The site on this RiboL-PSP-HEPN domain-containing protein from Actinomycetes posed a problem of mixed chemistry. Its helices and loops set arginines and aspartates among aromatic and aliphatic side chains, so a nanobody had to accommodate both charges while covering nonpolar surface. All structures and outcomes here were computed rather than measured, and real binding may differ.

Target sequence: MAIAHPQTRQFESFVRNLSYARKMVRAGQALEVLSPKGIDTADFYRAAWVQSIAALEHWVQEEVLRRVAEEAAKDDPDMPRKLRDYPLPLHCVEQVQRGDTTTAEVVAERVRQDIARQTLQNPDAIAKVMALVTDVKVWREGAKWVNRWNQYRTSYDEKRLRGQYVLLLRRRNQIAHDADLIDGDLKQRRPIGEPDVTDALNWIERIALALAYALEGDASKPPAHPIPAPALTENSEAQVEINQASTE

Starting nanobody, the first baseline: QVQLQESGGGLVQPGGSLRLSCAASGFTFSRYHMSWVRQAPEKGLEWVSTISSDGFIMYYKDSVKGRFTVSRDNAKNTLYLQMNSLKPEDAAQYYCARLKGGEDYDDLSQIDLRGQGTQVTVSS

Computed backbone of the complex, before any changes:
Amino acid sequence: MAIAHPQTRQFESFVRNLSYARKMVRAGQALEVLSPKGIDTADFYRAAWVQSIAALEHWVQEEVLRRVAEEAAKDDPDMPRKLRDYPLPLHCVEQVQRGDTTTAEVVAERVRQDIARQTLQNPDAIAKVMALVTDVKVWREGAKWVNRWNQYRTSYDEKRLRGQYVLLLRRRNQIAHDADLIDGDLKQRRPIGEPDVTDALNWIERIALALAYALEGDASKPPAHPIPAPALTENSEAQVEINQASTE
Amino acid sequence: QVQLQESGGGLVQPGGSLRLSCAASGFTFSRYHMSWVRQAPEKGLEWVSTISSDGFIMYYKDSVKGRFTVSRDNAKNTLYLQMNSLKPEDAAQYYCARLKGGEDYDDLSQIDLRGQGTQVTVSS
Repeated sequence: MAIAHPQTRQFESFVRNLSYARKMVRAGQALEVLSPKGIDTADFYRAAWVQSIAALEHWVQEEVLRRVAEEAAKDDPDMPRKLRDYPLPLHCVEQVQRGDTTTAEVVAERVRQDIARQTLQNPDAIAKVMALVTDVKVWREGAKWVNRWNQYRTSYDEKRLRGQYVLLLRRRNQIAHDADLIDGDLKQRRPIGEPDVTDALNWIERIALALAYALEGDASKPPAHPIPAPALTENSEAQVEINQASTE
Repeated sequence: QVQLQESGGGLVQPGGSLRLSCAASGFTFSRYHMSWVRQAPEKGLEWVSTISSDGFIMYYKDSVKGRFTVSRDNAKNTLYLQMNSLKPEDAAQYYCARLKGGEDYDDLSQIDLRGQGTQVTVSS
């Protein structure tokens, strides 16, 4: 299933960063064939998993900062409540009053500093950061987009989509913080295979898209930016070869 | 030859238990996510459970959560479903299914290989 990507520098950077993780998976696959002595080729899959989540977290931060700057520049009272109520130290207000800077620049820099101190270690942390730039419940609206892309064969809700991200984070934390050791076993690491890491990377991309589409508004409306309809997942042409007859 | 072969079905009373097995052959079992799906008479195919290729993540239909346990043994190329506290509504033909992708663990369109099934009958 192909879903049109947002045409922003921030999302293009995410796609590029995710592509590095996908290349690491391909490298692990190639090395598995060679069965190299003394190398756990699954470490390529572990690295790709960690990097994919880092790519998502970075995109969330950069996308929020882009939108904060845009909203602050509008001189418009309709900005989301959490951004409108964002606290500024008095010296920042004084700088704006003197003409040394603009409100947009001060707000964007303050938000950047605050976000740089945060880790996006759970779905609530992502939702909190995005609340600066939307009143939409991004996980709830993102779940609606996932179902739409699946032609309503699935019934994701907010809890299910958030839960999927929690599963991805838990595996990342096992890799990054627990040396990936099986509970109660000081020598044996948890197995990881190419299908599992590919699944994770596809899910990270899907979550990024779901959040991006949620930021554009209600999932029952067309996105504000031109986003092509999803490509069909089936092809009646046999030459491309994939098994075109799905078994259900 | 690529195939899946289920076994372990039978007749049980409500509250009883069964353990289904699925033997995989002809492909690299450990590279695929696997599901159990079921079909009752006059009903469509229904997703029951999915397990990741490494066996680390398990998903269950809400109505079976806590009663059914999916597992796999990649060294034996075998998928299992332990069914406890069986109810009349669990009676169905149960199929072992291989998934071509794992993102949507309950999406039946992901199935690219299915066995012939094993019958589970629950009678009061």

Changed residues below belong to the binder, and their contact partners to the target.

## Design 1: Positions 53 and 54

Ser53→His and Asp54→His altered two CDR2 residues that hydrogen-bonded to target Asp196, the serine also resting against Pro195. Predicted binding was weaker. No reliable pose emerged, possibly because two rings crowded this close contact.

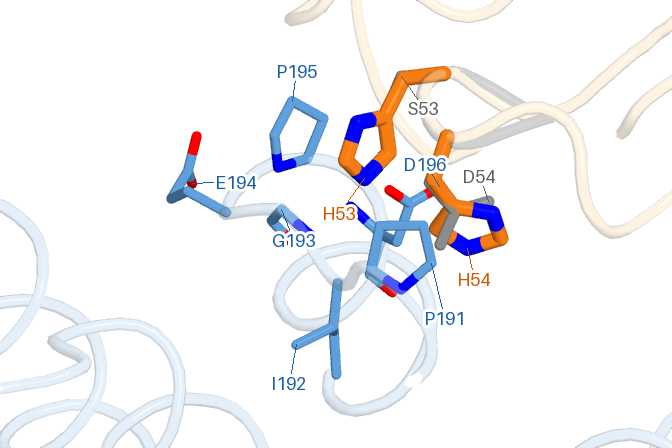
Ser53→His and Asp54→His overlaid on the baseline pose near target Pro195 and Asp196, with old side chains gray, new ones orange and target residues blue. Throughout, dashed lines are the polar contacts of just the one model drawn; the discussion ignores those that don't recur across predictions.

## Design 2: Positions 103 and 109

Glu103→Met and Ser109→Asn changed CDR3. The glutamate had hydrogen-bonded to target Asn202 and lain against Trp203, close to Asp199, while the serine had hydrogen-bonded to Arg153.

The pair outperformed the start in silico and became the baseline. In a shifted pose, Met103 fitted against Asn202, Trp203 and Arg206, keeping a backbone hydrogen bond to Tyr156, while Asn109 only grazed Arg153. Relieving repulsion from Asp199 and adding nonpolar contact plausibly helped, though neither change was tested alone.

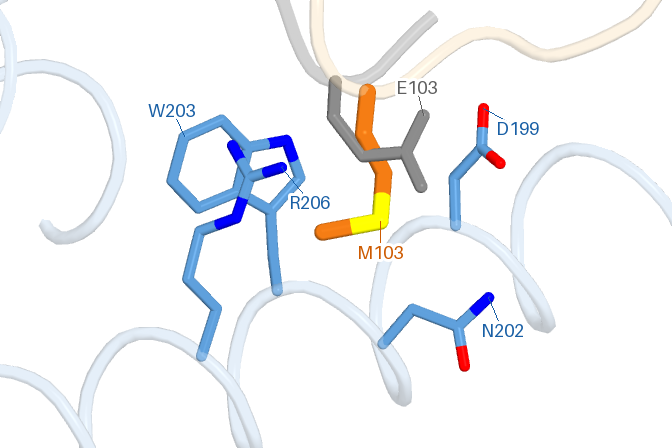
Glu103→Met beside target Asp199, Asn202, Trp203 and Arg206.

## Design 3: Positions 103 and 110

Met103→Gly removed the side chain lying against target Trp203, and Gln110→Ala shortened one with no consistent partner. The design underperformed badly in silico and had no dependable pose. Lost packing and a floppier loop were likely causes.

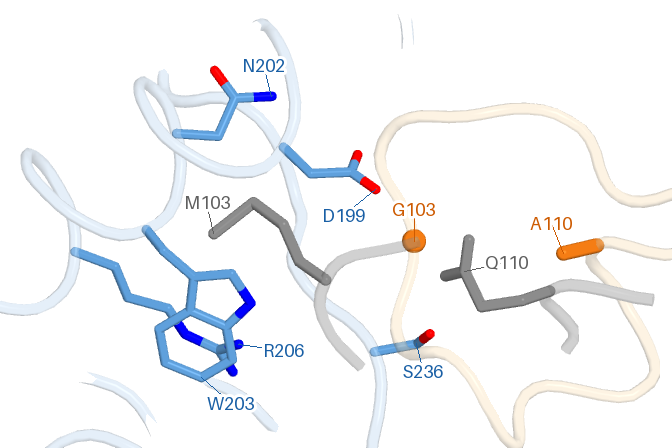
Met103→Gly and Gln110→Ala with target Trp203, Arg206 and Ser236.

## Design 4: Positions 57 and 103

Ile57→Phe enlarged a residue that grazed target Leu167, while Met103→Gly again removed the side chain beside Trp203. Predicted binding was far weaker, with no settled pose. Suspicion fell on the recurring glycine, although phenylalanine may have contributed.

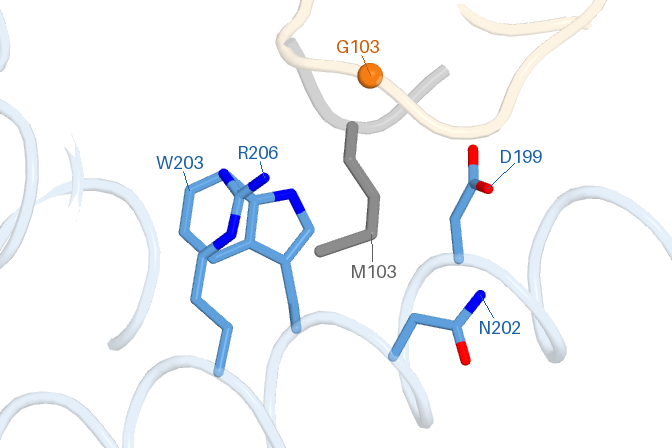
Met103→Gly overlaid on the baseline pose near target Asn202, Trp203 and Arg206.

## Design 5: Positions 104 and 106

Asp104→Gln and Asp106→Phe neutralized two CDR3 acids, salt-bridged to target Arg206 and Arg160 respectively. Asp104 had also hydrogen-bonded to Asn150 and Tyr156. Modelled binding weakened sharply. The binder could not be placed reliably, suggesting that one or both charge pairs anchored the loop.

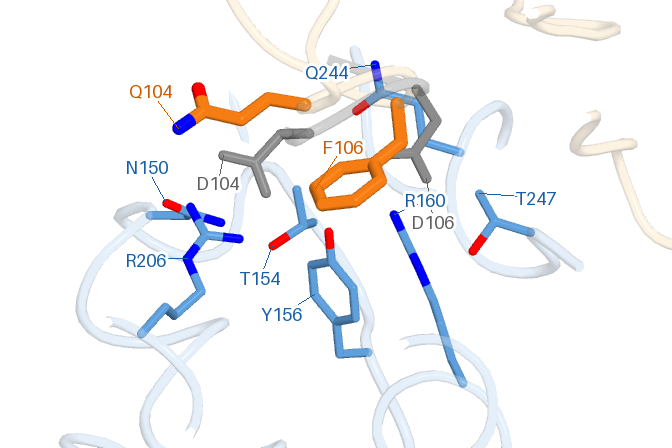
Asp104→Gln and Asp106→Phe overlaid on the baseline pose near target Arg160 and Arg206.

## Design 6: Positions 54 and 103

Asp54→Leu removed an acid that sat near target Asp196 and now paired with Arg171, and Met103→Gln put an amide beside Trp203. This combination underperformed in silico. The pose moved, with Leu54 against Pro191 and Ile192 and Gln103 retaining methionine's packing partners. Losing the salt bridge, or binder Tyr59's hydrogen bond to Gln164, may have outweighed the new contacts.

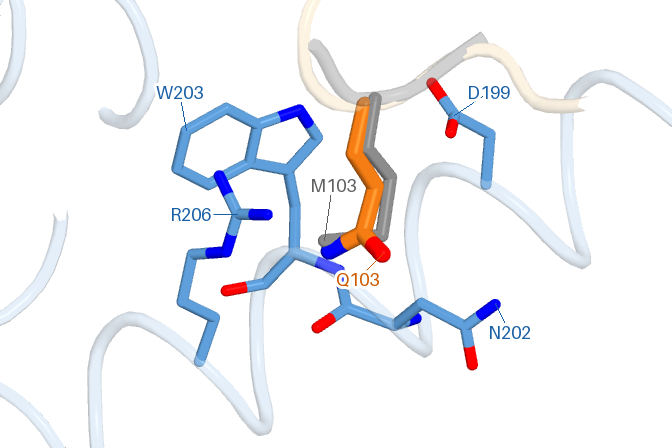
Met103→Gln beside target Asn202, Trp203 and Arg206.

## Design 7: Positions 54 and 104

Asp54→Glu lengthened the acid paired with target Arg171, and Asp104→Gly deleted the one paired with Arg206. Much weaker predicted binding followed, without a trustworthy pose. As in design 5, losing Asp104 was a plausible but unisolated cause.

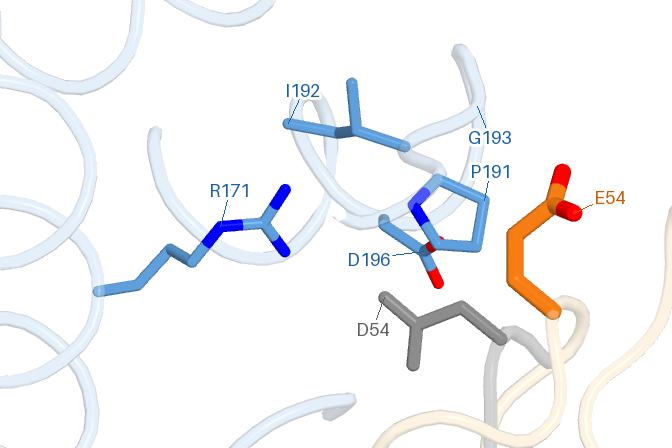
Asp54→Glu near target Arg171 and Asp196.

## Design 8: Position 103

Met103→Leu alone exchanged the nonpolar side chain against target Asn202, Trp203 and Arg206 for another. It underperformed by a wide margin in silico, leaving the pose uncertain. Hydrophobicity was apparently insufficient, and branched leucine may not have fitted where flexible methionine did.

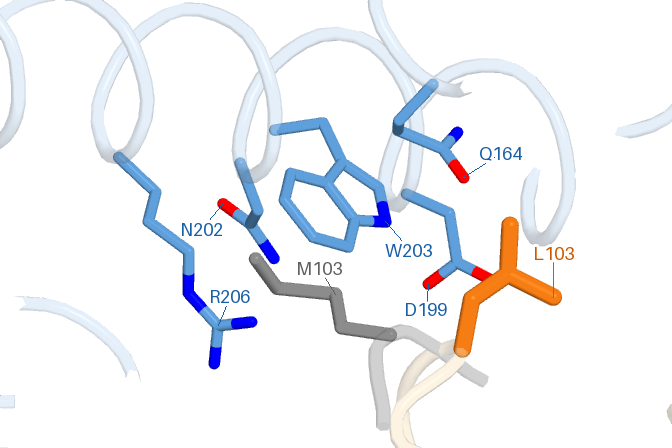
Met103→Leu overlaid on the baseline pose near target Asn202, Trp203 and Arg206.

## Design 9: Position 57

Ile57→Thr put a smaller, polar residue where isoleucine had brushed target Leu167. Predicted binding was stronger, and the change joined the baseline. Threonine touched Leu167 just as lightly, so local contacts did not explain the gain, though the pose shifted and binder Met103 gained a backbone hydrogen bond to Trp203.

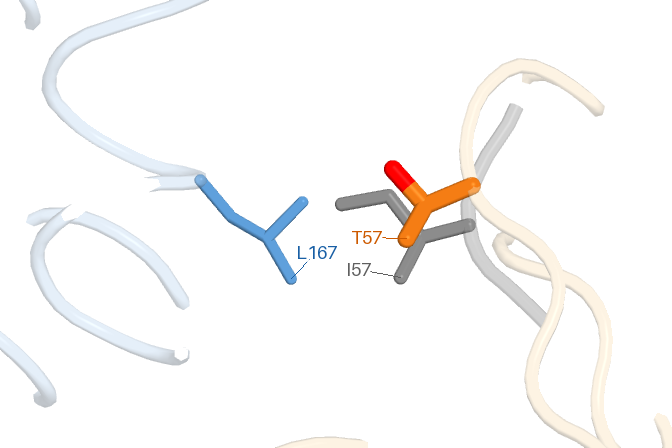
Ile57→Thr beside target Leu167.

## Design 10: Positions 103 and 109

Met103→Gly stripped the side chain from beside target Trp203, while Asn109→Asp added charge where asparagine had skimmed Arg153. Computed binding was far weaker, and no convincing pose formed. Any attraction to the arginine seemingly could not replace methionine's packing.

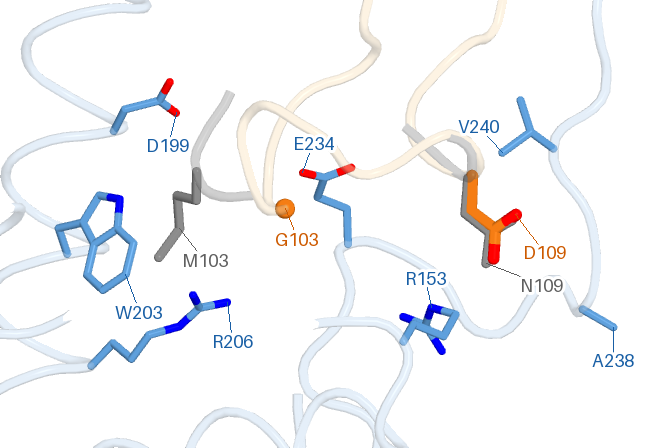
Met103→Gly and Asn109→Asp overlaid on the baseline pose near target Arg153 and Trp203.

## Design 11: Positions 56 and 57

Phe56→Ser removed a ring resting on target Arg190, and Thr57→Arg replaced a marginal contact with Leu167. Predicted binding was essentially unchanged, so the baseline stayed. Arg57 formed salt bridges with Asp196 and Asp199 in a shifted pose, but Ser56 found no stable partner. Binder His33 lost its hydrogen bond to Asp199, and binder Asp54 its bridge to Arg171, so gains and losses probably cancelled.

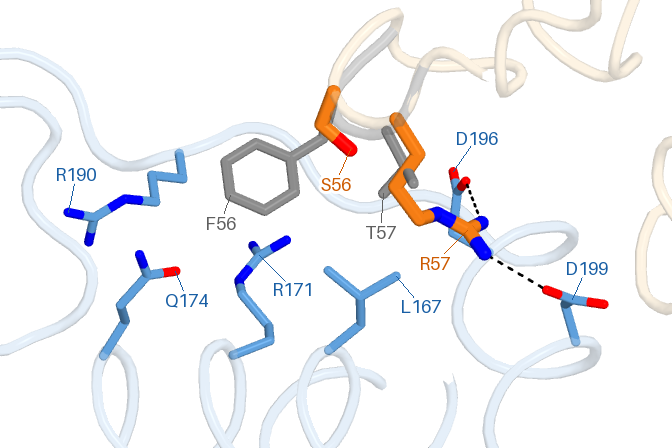
Phe56→Ser and Thr57→Arg among target Arg190, Asp196 and Asp199.

## Design 12: Position 111

Ile111→Arg introduced charge at a CDR3 position lightly touching target Val240 and Ile242. It underperformed in silico. The pose shifted and arginine merely brushed Glu241, perhaps giving up nonpolar contact with no salt bridge in return.

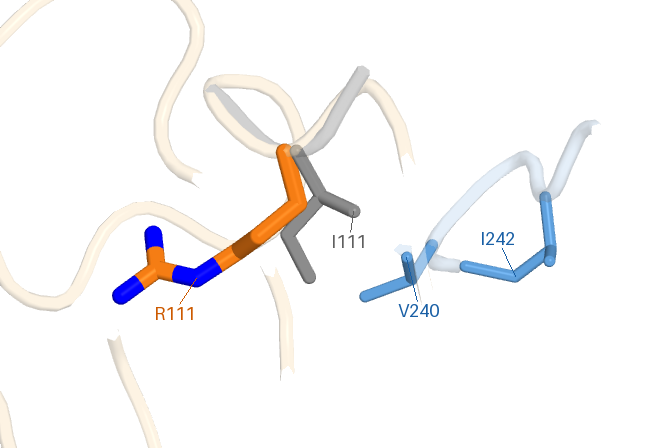
Ile111→Arg near target Val240 and Ile242.

## Design 13: Positions 31 and 108

Arg31→Asp reversed a CDR1 charge that grazed target Glu32 and Pro195, and Leu108→Phe enlarged a residue without a steady partner. Predicted binding became much weaker, with the pose unresolved. Repulsion from Glu32 or the added bulk could have been responsible.

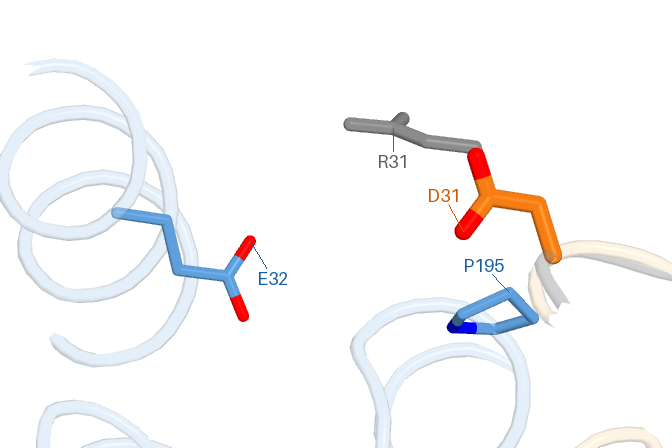
Arg31→Asp overlaid on the baseline pose near target Glu32 and Pro195.

## Design 14: Positions 103 and 109

Met103→Glu and Asn109→Ser restored the starting residues where methionine lay against target Asp199 and Trp203 and asparagine skimmed Arg153. The reversal underperformed in silico. Hydrogen bonds to Asn202 and Arg153 returned, but so did the like charge beside Asp199, supporting the repulsion inferred in design 2.

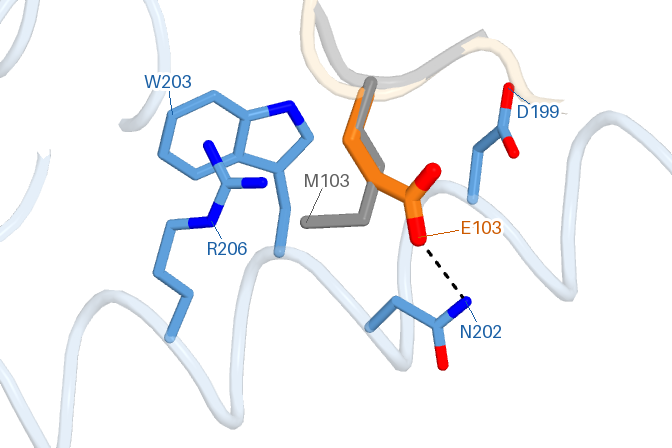
Met103→Glu beside target Asp199, Asn202 and Trp203.

## Design 15: Positions 52 and 103

Ser52→Lys lengthened a residue just reaching target Asp196, and Met103→Trp enlarged the one against Trp203. Modelled binding was far weaker. No reliable pose remained, and either larger side chain might have crowded the interface.

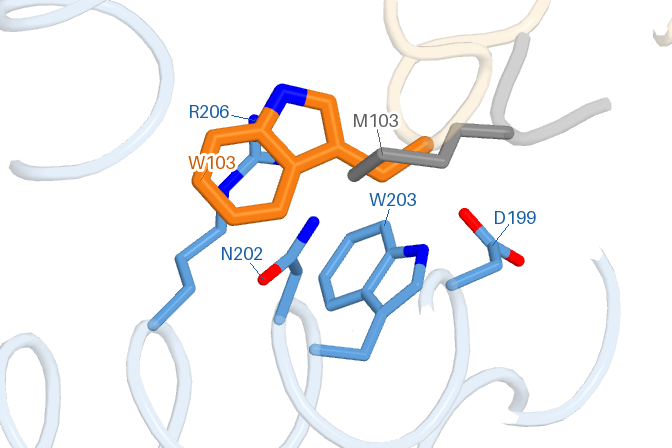
Met103→Trp overlaid on the baseline pose near target Trp203 and Arg206.

## Design 16: Positions 56 and 109

Phe56→Tyr added a hydroxyl to the ring on target Arg190, and Asn109→Ile made the residue skimming Arg153 nonpolar. Predicted binding was stronger, and both changes were kept.

Tyr56 lay against Arg171 and Arg190 and hydrogen-bonded to Gln174 and Arg190, while Ile109 settled against Arg153. Arginine offers a hydrocarbon stem as well as a polar tip, which may explain why these residues suited it. Together they apparently outweighed what the shifted pose cost: binder Tyr105's contacts with Arg160 and binder Met103's backbone hydrogen bond to Trp203.

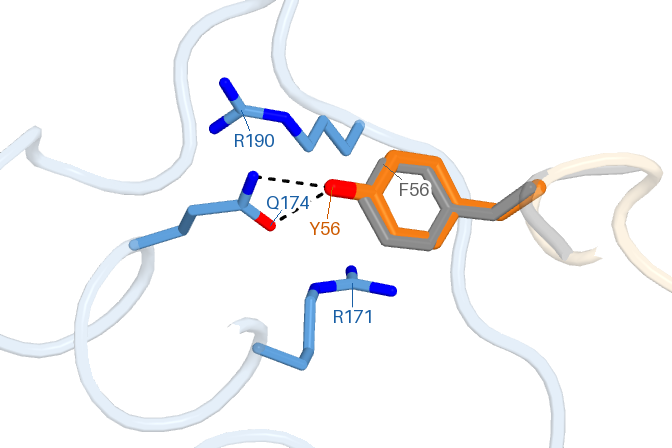
Phe56→Tyr with target Arg171, Gln174 and Arg190.

## What the predictions favored

Design 16 was the best overall, differing from the start by Phe56→Tyr, Ile57→Thr, Glu103→Met and Ser109→Ile. Its predicted binding was far stronger than the start's, with moderate confidence in the modelled interface.

Final sequence: QVQLQESGGGLVQPGGSLRLSCAASGFTFSRYHMSWVRQAPEKGLEWVSTISSDGYTMYYKDSVKGRFTVSRDNAKNTLYLQMNSLKPEDAAQYYCARLKGGMDYDDLIQIDLRGQGTQVTVSS

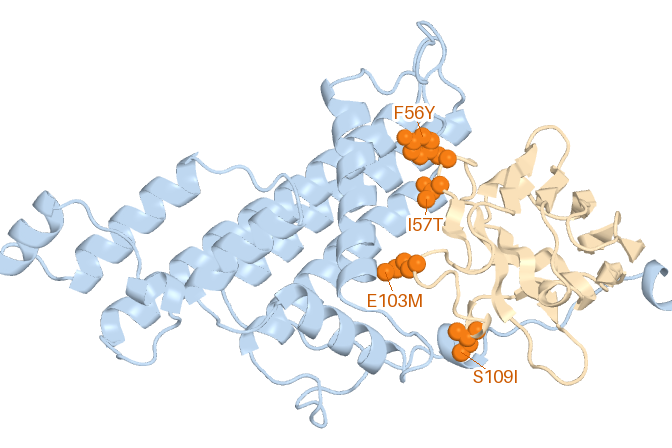
The final complex, with the target pale blue, the binder pale orange and side chains differing from the start as orange spheres.

In CDR3, the predictions favored a slender, flexible, uncharged methionine at 103, against target Asn202, Trp203 and Arg206. They also favored aspartates at 104 and 106, facing target Arg206 and Arg160. Target Arg153 took both an acid and a nonpolar partner, binder Asp107 (never varied) and Ile109.

In CDR2, they favored a hydrogen-bonding aromatic at 56 and threonine over isoleucine at 57. Compact Ser53 and Asp54 sat beside target Asp196, while the unvaried binder residues Tyr59 and, in CDR1, His33 met target Leu167 and Asp199 respectively.

The clearest things to avoid were leucine at 103 and arginine at 111, each tested alone. Paired changes also argued against glycine, tryptophan or an acid at 103, histidines at 53 and 54, Asp31 combined with Phe108, and removing the CDR3 acids that met the target's arginines.